The target is a class I SAM-dependent methyltransferase from Desulfovibrio, possibly just one domain of it.

Target sequence: MFIPLLSYVLDRLPLGNALKGITVNGLDALMRKTKAPVWHDYAIRQRQWRRHACTACRWLRGVLPPDAAIFEPGCGSAANLLWLGQQGFRKLYGSDISPEALELGVELAAHLHLPLDIWQDDGLRPARLPQNLDGILSVNWLYHIPGADFGDFLRQYRDSLKPGGYLACDMVTRHYDHVPGNQWHSQDQHRPEAERRPSEYTIRLDPKEVRDIAARHGFALVRHTCFVLSRPQRAVYLLQRTA

The starting design is a 63-residue minibinder: SMKEDLIAFIEEQLAKVNAAEKTQETDEERILVQDGLKLAKENEGDDDLLITIATEIVEVFFL

Computed backbone of the complex, before any changes:
Amino acid sequence: MFIPLLSYVLDRLPLGNALKGITVNGLDALMRKTKAPVWHDYAIRQRQWRRHACTACRWLRGVLPPDAAIFEPGCGSAANLLWLGQQGFRKLYGSDISPEALELGVELAAHLHLPLDIWQDDGLRPARLPQNLDGILSVNWLYHIPGADFGDFLRQYRDSLKPGGYLACDMVTRHYDHVPGNQWHSQDQHRPEAERRPSEYTIRLDPKEVRDIAARHGFALVRHTCFVLSRPQRAVYLLQRTA
Amino acid sequence: SMKEDLIAFIEEQLAKVNAAEKTQETDEERILVQDGLKLAKENEGDDDLLITIATEIVEVFFL
């Protein structure tokens, strides 16, 4: 068997198209109306680096019943929550600091005829924190926040989950600590040093660190996978509240 | 060997993406394939990493 690698890879692949984002007719007009940042268009249309976001969403779908209550801090335009809505979930909650992103999320939900409860809030110090959640989703968010800590985040949200509830998240790996210029914002690498912003990737953790931190804060690591070709490299984790 | 098979597979995908119309999407595909090739060449003894690289490339081009 001369092509054992391809056969081995095919045995591990999910059958079907797992990388599709939400389906939205007339998205260009909606984006112009809300003047949403181009990042939200990219998240909605599902681009290749979104593989970790889609994986996190799929893992929650795989362990939660359709009547589950799911919250996403830092939800942006709610593309991940609306994808879960298209998968049959109806109790969808989210918060974000950006009123422009939230406006787009509300318009998308109305356009798609999906229930969505999203509000402006600081996800690290929430004024409104849903209780009795079955799931929490944290994607493309926590490691962008200066001063954020993964353990503090888990502690903040643990009691919001039911016992045995699930949290799916992504994280930048420690591989990024070894990328040249990693202390600086990735878009500023060609600028004079005095003009560079600090890195937009403020938390970097390997799977062993995530497992250890999660255990100290009442979560078991159920599964993880790494995306070594992502820029930066990321991993996705499924955690379960143990107490 | 698994590394040789992976490299041949990646080079085939690189040739396809280089021949494709240049768009933001095909530019991203090219970068991913180039990074995969580099990482595979640098890590010939790490079978789990090679499988991960192959899986990510297959997800892009065949799913």
């Amino acid at each position: 068997m001369f092509i054992p690698l391809l056969s081995y890879v095919l045995d591990r692949l999910p059958l079907g198209n797992a990388l599709k984002g939400i389906t939205v007719n007339g998205l260009d007009a909606l984006m112009r109306k809300t003047k949403a940042p181009v990042w939200h268009d990219y998240a909605i249309r599902q681009r290749q680096w979104r593989r970790h976001a889609c994986t996190a969403c799929r893992w929650l779908r795989g362990v939660l019943p359709p009547d589950a209550a799911i919250f996403e801090p830092g939800c942006g335009s709610a593309a991940n929550l609306l994808w879960l809505g298209q998968q049959g979930f109806r109790k969808l909650y989210g918060s974000d600091i950006s009123p422009e992103a939230l406006e787009l999320g509300v318009e998308l939900a109305a356009h798609l005829h999906l229930p969505l409860d999203i509000w402006q809030d600081d996800g690290l110090r929430p004024a409104r924190l849903p209780q009795n959640l079955d799931g929490i989703l944290s994607v493309n968010w926590l490691y962008h926040i200066p001063g954020a800590d993964f353990g503090d985040f888990l502690r903040q949200y643990r009691d919001s989950l039911k016992p045995g509830g699930y949290l799916a998240c992504d994280m930048v790996t420690r591989h990024y600590d070894h990328v040249p210029g990693n202390q600086w914002h990735s878009q500023d690498q060609h600028r004079p040093e005095a003009e560079r912003r600090p890195s937009e990737y403020t938390i970097r953790l390997d799977p062993k660190e995530v497992r250890d931190i999660a255990a100290r804060h009442g979560f078991a690591l159920v599964r993880h996978t790494c995306f070594v070709l992502s820029r930066p490299q990321r991993a996705v984790y499924l955690l379960q509240r143990t107490a | 060997s698994m590394k040789e098979d992976l490299i041949a597979f990646i080079e085939e995908q690189l040739a396809k993406v280089n021949a494709a119309e240049k768009t933001q999407e095909t530019d991203e595909e090219r970068i991913l394939v180039q990074d995969g090739l580099k990482l595979a060449k640098e890590n010939e003894g790490d079978d789990d990493l090679l499988i991960t690289i192959a899986t990510e490339i297959v997800e892009v081009f065949f799913l």

The site combines the target's N-terminal helix, a helical stretch around Gln48 and Arg51, and a strand and loop running from Phe227 to Arg231. The binder meets it mainly with its second and third helices. All structures and binding outcomes here are computed predictions, not measurements. Every swap is in the binder, and each variant is compared with the parent sequence, the best design so far.

Do M2R, A54S and E56M weaken or strengthen the predicted grip? Binder Met2 grazes target Leu5, and Ala54 packs against it. Glu56 forms a salt bridge with target Arg51, packs against Phe227 and Leu229, and hydrogen-bonds to the backbone of Val228 and Leu229.

Prediction: They weaken it greatly, leaving no reliable pose. Methionine cannot reproduce the polar bonds of Glu56, a likely cause, though no swap is tested alone.

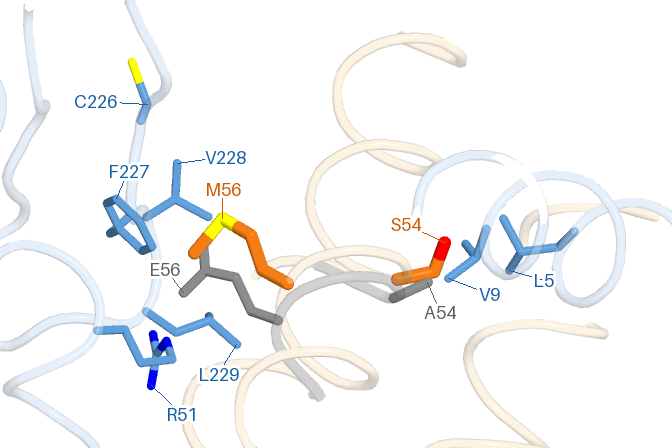
E56M and A54S overlaid on the parent's pose near target Leu5, Arg51 and Phe227 to Leu229, with old side chains gray, new ones orange and target residues blue. Dashes in these pictures mark polar contacts in a single prediction; the discussion ignores those that don't recur across predictions.

How does predicted affinity change with E29V? Binder Glu29 only brushes target Gln48.

Prediction: It holds about steady, and the parent sequence stays. Val29 finds no lasting contact, suggesting that this position contributes little here.

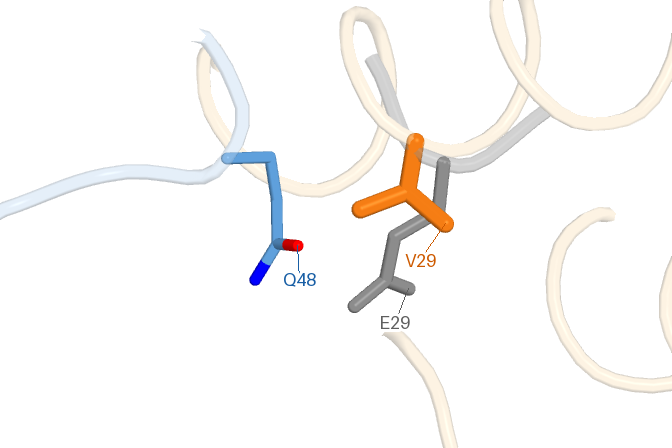
E29V beside target Gln48.

Do E29Q, L32M and A54Y undermine what the parent sequence does well? Binder Glu29 skims target Gln48, Leu32 rests on target Leu229, and Ala54 on target Leu5.

Prediction: Yes, the variant fares worse and has no dependable pose. Tyrosine is the largest change in size, but the blame cannot be assigned from this variant.

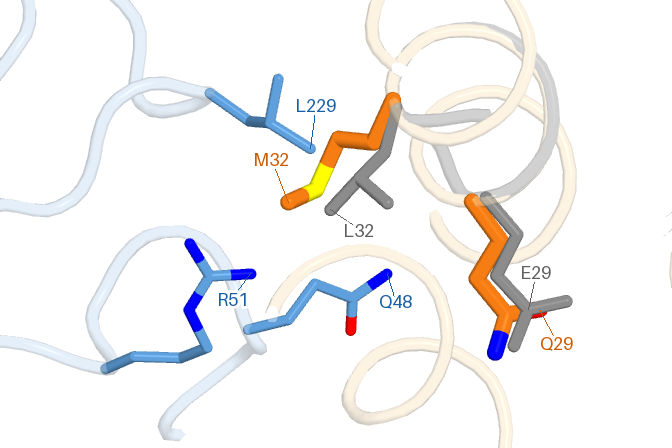
L32M and E29Q with target Gln48, Arg51 and Leu229.

Does A54H alone loosen or tighten the modelled grip? Binder Ala54 offers just a methyl group to target Leu5.

Prediction: It tightens it, and this becomes the parent sequence. His54 still packs against target Leu5, while binder Val58 loses target Val9. The ring may cover the leucine more fully, but the contacts do not clearly explain the gain.

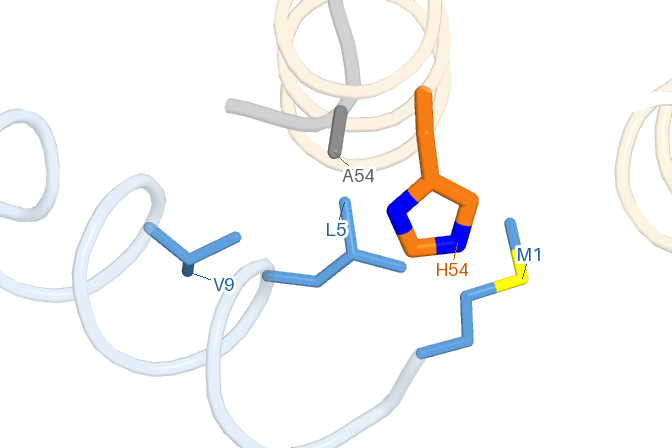
A54H among target Met1, Leu5 and Val9.

What happens to predicted affinity with Q24F, H54F and V60F? Binder Gln24 lightly touches target Tyr42 and Gln46, His54 lies on target Leu5, and Val60 grazes target Leu19, Arg47, Gln48 and Arg51.

Prediction: It falls sharply, and the binder adopts a different pose. Phe54 packs against target Leu5, Leu6 and Val9, but Phe24 has no steady partner and Phe60 only skims target Leu229 and Arg231. Together, the three rings may not fit the earlier arrangement.

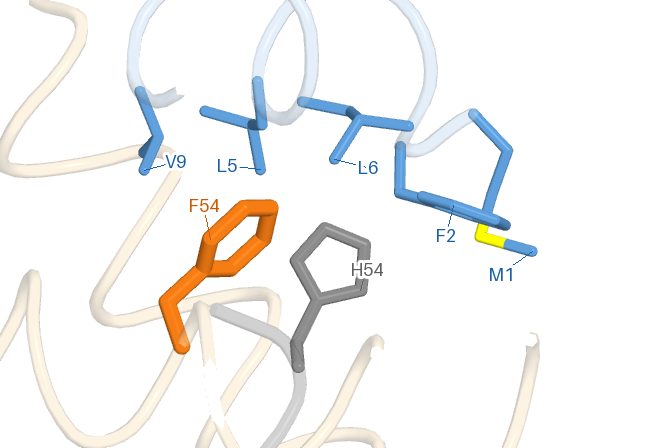
H54F with target Phe2, Leu5, Leu6 and Val9.

Do E29Q and L32M set the parent sequence back? In this background, binder Glu29 forms a salt bridge with target Arg47, and Leu32 packs against target Leu229.

Prediction: No, they improve on it, and both are carried forward. Gln29 merely brushes target Gln48, Met32 keeps hold of Leu229, and binder Leu63 gains target Leu19. Flexible methionine may fit better, though neither swap is isolated. The result also casts suspicion on Tyr54 in the earlier variant containing this pair.

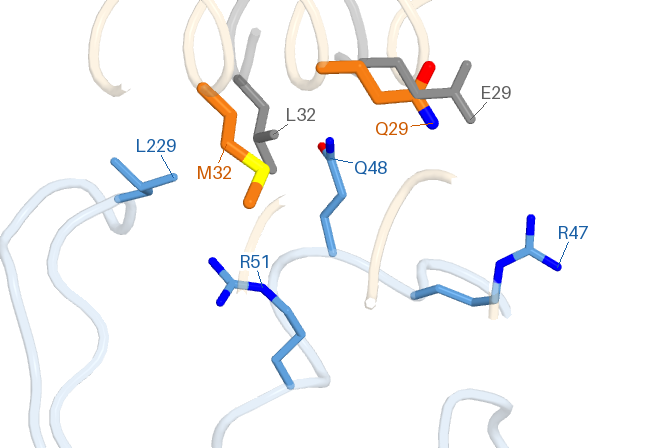
L32M and E29Q near target Arg47, Gln48, Arg51 and Leu229.

Is the predicted grip weaker or stronger with E59I? Binder Glu59 packs against target Leu19.

Prediction: Much weaker. Ile59 lies against target Arg12 instead, and binder Leu63 also loses Leu19. With arginines nearby, a flexible acid probably suits this spot better than a branched, nonpolar side chain.

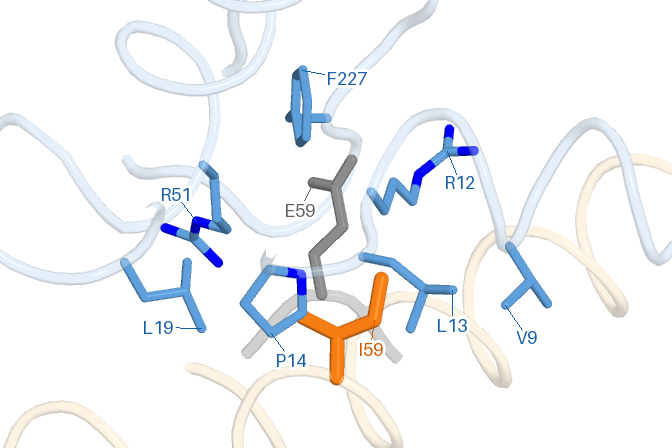
E59I with target Arg12, Leu13, Leu19 and Arg51.

Which way does predicted affinity move with E28Y? Binder Glu28 hydrogen-bonds to target Tyr42.

Prediction: It rises, and Tyr28 joins the parent sequence. Its ring packs against target Trp49, and binder Ile51 and Thr55 pick up target Tyr8, although binder Leu63 loses target Leu19. A broad aromatic surface seems worth more here than the old hydrogen bond.

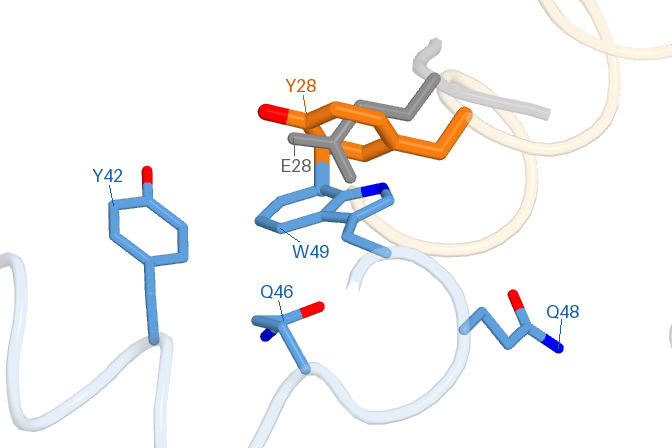
E28Y beside target Tyr42, Gln46, Gln48 and Trp49.

Do Q24H and H54F erode the parent's fit? Binder Gln24 hydrogen-bonds to target Tyr42 and Gln46 and packs against Trp49, while His54 rests on target Leu5.

Prediction: No, the variant keeps pace without replacing the parent. His24 bonds to and packs against target Tyr42, and Phe54 spreads over target Phe2, Leu5, Leu6 and Val9. Phenylalanine thus appears tolerable at 54, but its wider reach brings no net gain in this pairing.

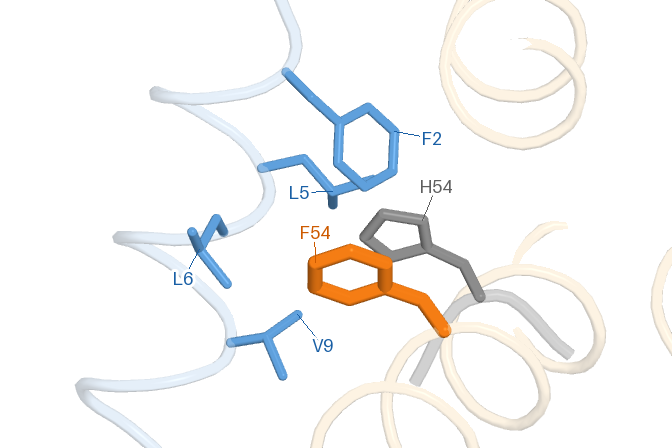
H54F against target Phe2, Leu5, Leu6 and Val9.

Do Q24I, I57V and L63I help or hurt the expected grip? Binder Gln24 engages target Tyr42, Gln46 and Trp49, Ile57 packs against target Leu229, and Leu63 against target Leu13.

Prediction: They hurt it badly. Ile63 keeps target Leu13, but Ile24 has no stable contact and the shorter Val57 hardly reaches target Leu229. Binder Leu39 and Ile53 also lose target Val228 and Leu229, respectively. Thinner packing around this loop is a plausible cause, though the swaps are not separated.

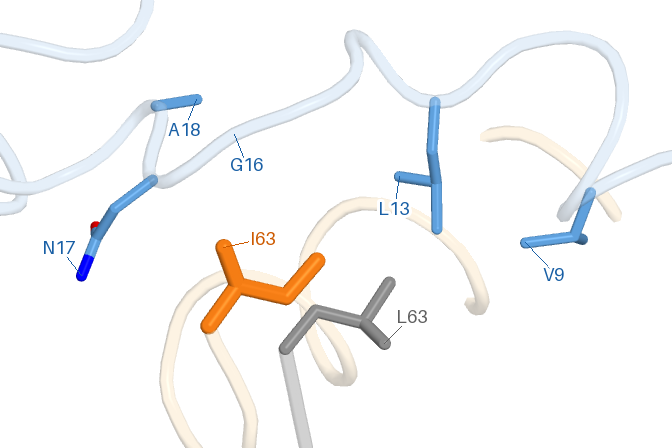
L63I near target Val9, Leu13 and Ala18.

What does M32E do to predicted affinity? Binder Met32 packs against target Leu229.

Prediction: It drops steeply, and no trustworthy pose remains. Leucine and methionine both serve here, so the likely problem is the cost of burying a charge against a nonpolar side chain.

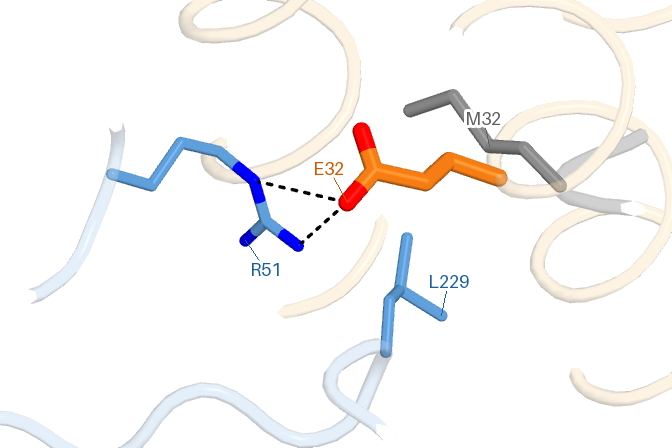
M32E with target Arg51 and Leu229.

Do Y28P and L49H undermine the parent sequence? Binder Tyr28 lies on target Trp49, and binder Leu49 on target Val228.

Prediction: Yes, severely, and the pose shifts. His49 still meets target Val228, but Pro28 has no steady contact. Proline removes the aromatic surface and may distort the second helix, while the more polar histidine could share the blame.

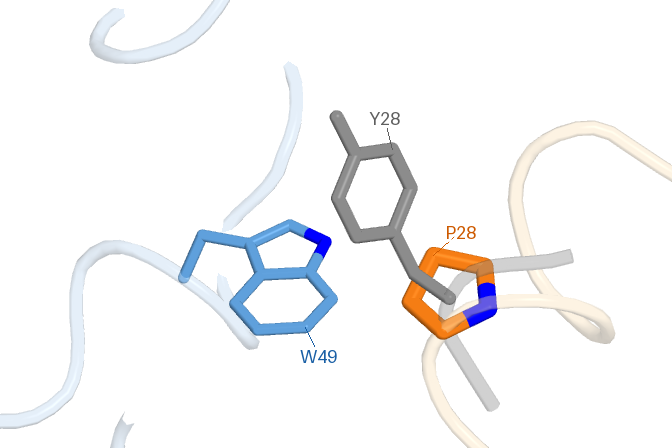
Y28P beside target Trp49.

Do Q24S and E25D weaken or strengthen the modelled grip? Binder Gln24 bonds to target Tyr42 and Gln46 and touches Trp49, while Glu25 hydrogen-bonds to and packs against target Gln48.

Prediction: Neither, it is essentially unchanged, and the parent stays. Ser24 has no lasting partner, and Asp25 just skims target Gln46 and Gln48. Binder Gln29 gains a hydrogen bond to target Gln48, which may compensate, though some packing elsewhere is lost. The old polar contacts appear dispensable.

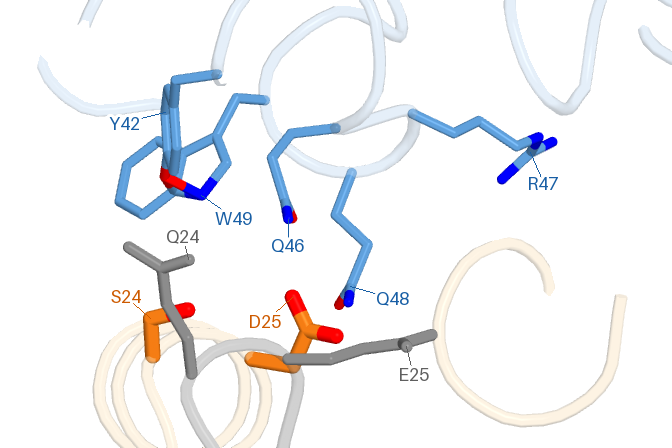
E25D and Q24S near target Tyr42, Gln46, Gln48 and Trp49.

How does predicted affinity respond to D48M and T55R? Binder Asp48 has no regular contact with the target, while Thr55 nestles against target Tyr8, Val9 and Arg12.

Prediction: It falls a long way, with no reliable pose. A long, positive side chain at 55 may crowd this patch and repel target Arg12, although an effect of Met48 cannot be excluded.

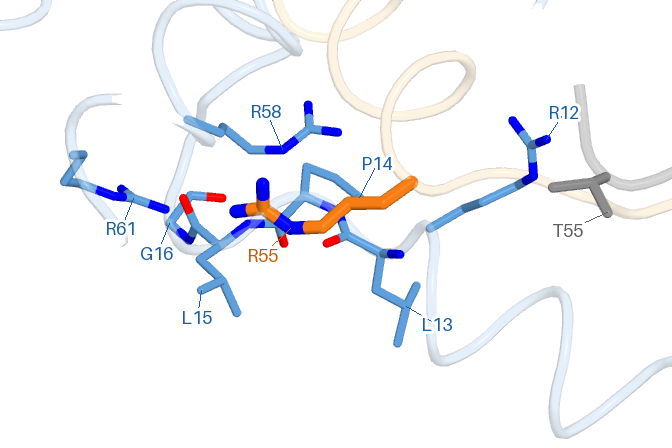
T55R overlaid on the parent's pose near target Arg12, Leu13, Arg58 and Arg61.

Do G36I and T52H detract from the parent's fit? Binder Gly36 grazes target Leu229, while Thr52 hydrogen-bonds to target Tyr8 and packs against Val228.

Prediction: Yes, greatly, and the pose becomes uncertain. Both swaps add bulk close to the target's Val228 and Leu229, so either or both may prevent the helices from seating.

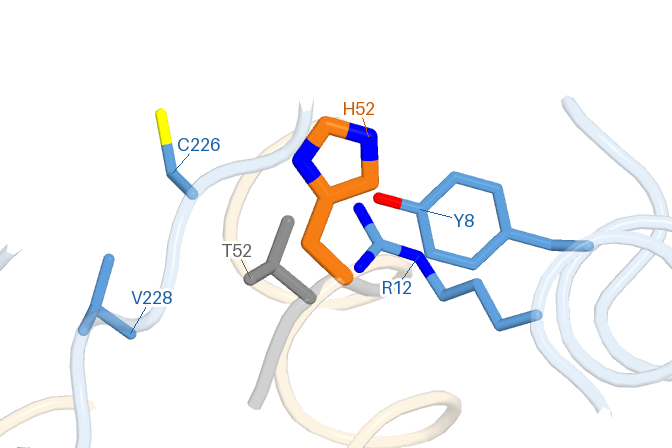
T52H overlaid on the parent's pose among target Tyr8, Arg12, Cys226 and Val228.

Do D27E, Q29K and V60Y loosen or tighten the predicted grip? Binder Asp27 has no steady partner, Gln29 brushes target Gln48, and Val60 packs against that same residue.

Prediction: They tighten it, and all three enter the parent sequence. Glu27 and Lys29 make no lasting contact, whereas Tyr60 packs against target Leu19, Arg47, Gln48 and Arg51 and forms a backbone hydrogen bond with Arg47. Binder Glu25 gains a salt bridge with target Arg47, Thr52 reaches target Cys226, and Leu63 bonds backbone to backbone with target Ala18, while Tyr28 leaves target Trp49. Tyrosine suits such a mixed polar and nonpolar surface and is the likeliest contributor, though it is not tested alone.

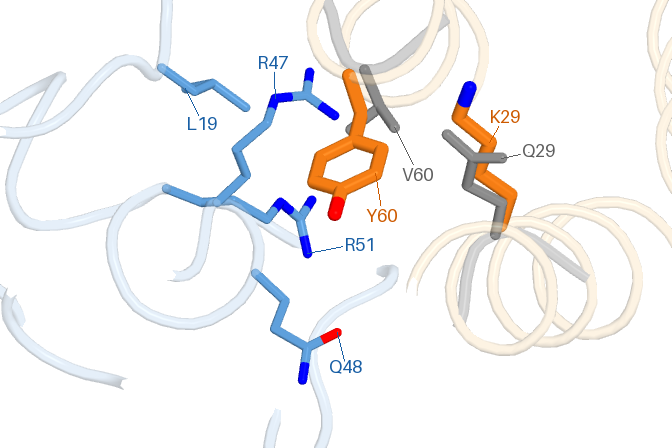
V60Y and Q29K, with the old binder overlaid on the new pose, near target Leu19, Arg47, Gln48 and Arg51.

What becomes of predicted affinity with Y28D? Binder Tyr28 now packs against target Gln48 and Arg51 and hydrogen-bonds to Arg51.

Prediction: It falls, and the parent is retained. Asp28 has no steady contact, and binder Glu25, Thr52 and Tyr60 lose target Arg47, Cys226 and Leu19, respectively. Despite the nearby arginine, a short acid apparently cannot replace the ring's reach and surface.

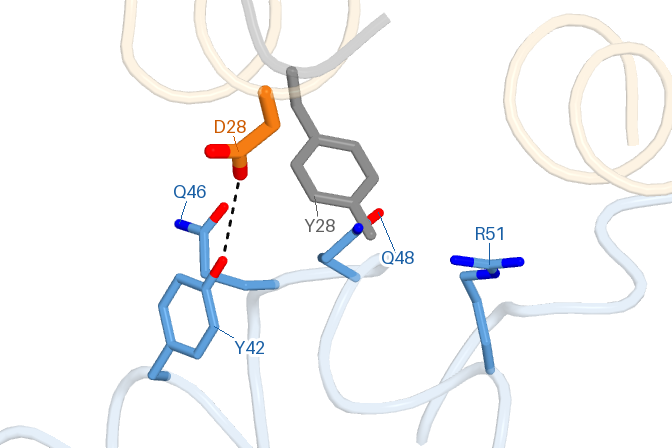
Y28D near target Tyr42, Gln46, Gln48 and Arg51.

The best design overall carries D27E, E28Y, E29K, L32M, A54H and V60Y relative to the start. It is predicted to bind far better, with a confidently modelled interface.

Final sequence: SMKEDLIAFIEEQLAKVNAAEKTQETEYKRIMVQDGLKLAKENEGDDDLLITIHTEIVEYFFL

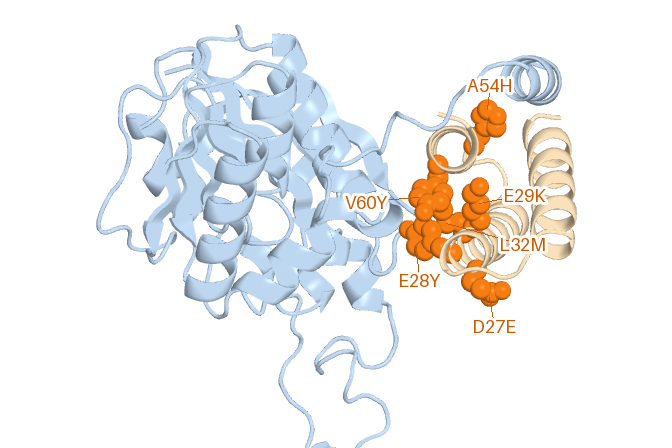
The whole final complex, with the target pale blue, the binder pale orange and side chains that differ from the start as orange spheres.

The predictions favor a nonpolar cradle for target Val228 and Leu229, built from binder Met32, Leu39, Leu49 and Ile57, with small residues kept at 36 and 52. Around it, they favor acids facing the target's arginines. Binder Glu56 pairs with Arg51 and also bonds to the loop backbone, while Asp35 pairs with Arg231, Glu59 with Arg58, and Glu25 with Arg47. Tyrosines at binder positions 28 and 60 cover target Gln48 and Arg51, and His54 meets the target's N-terminal helix at Phe2. Binder positions 24 and 29 seem more forgiving.

The clearest things to avoid are an acid at 32 or 28 and isoleucine at 59. On the weaker evidence of combined swaps, the predictions also discourage losing Glu56, shortening Ile57, placing proline at 28, and adding bulk at 36, 52 or 55.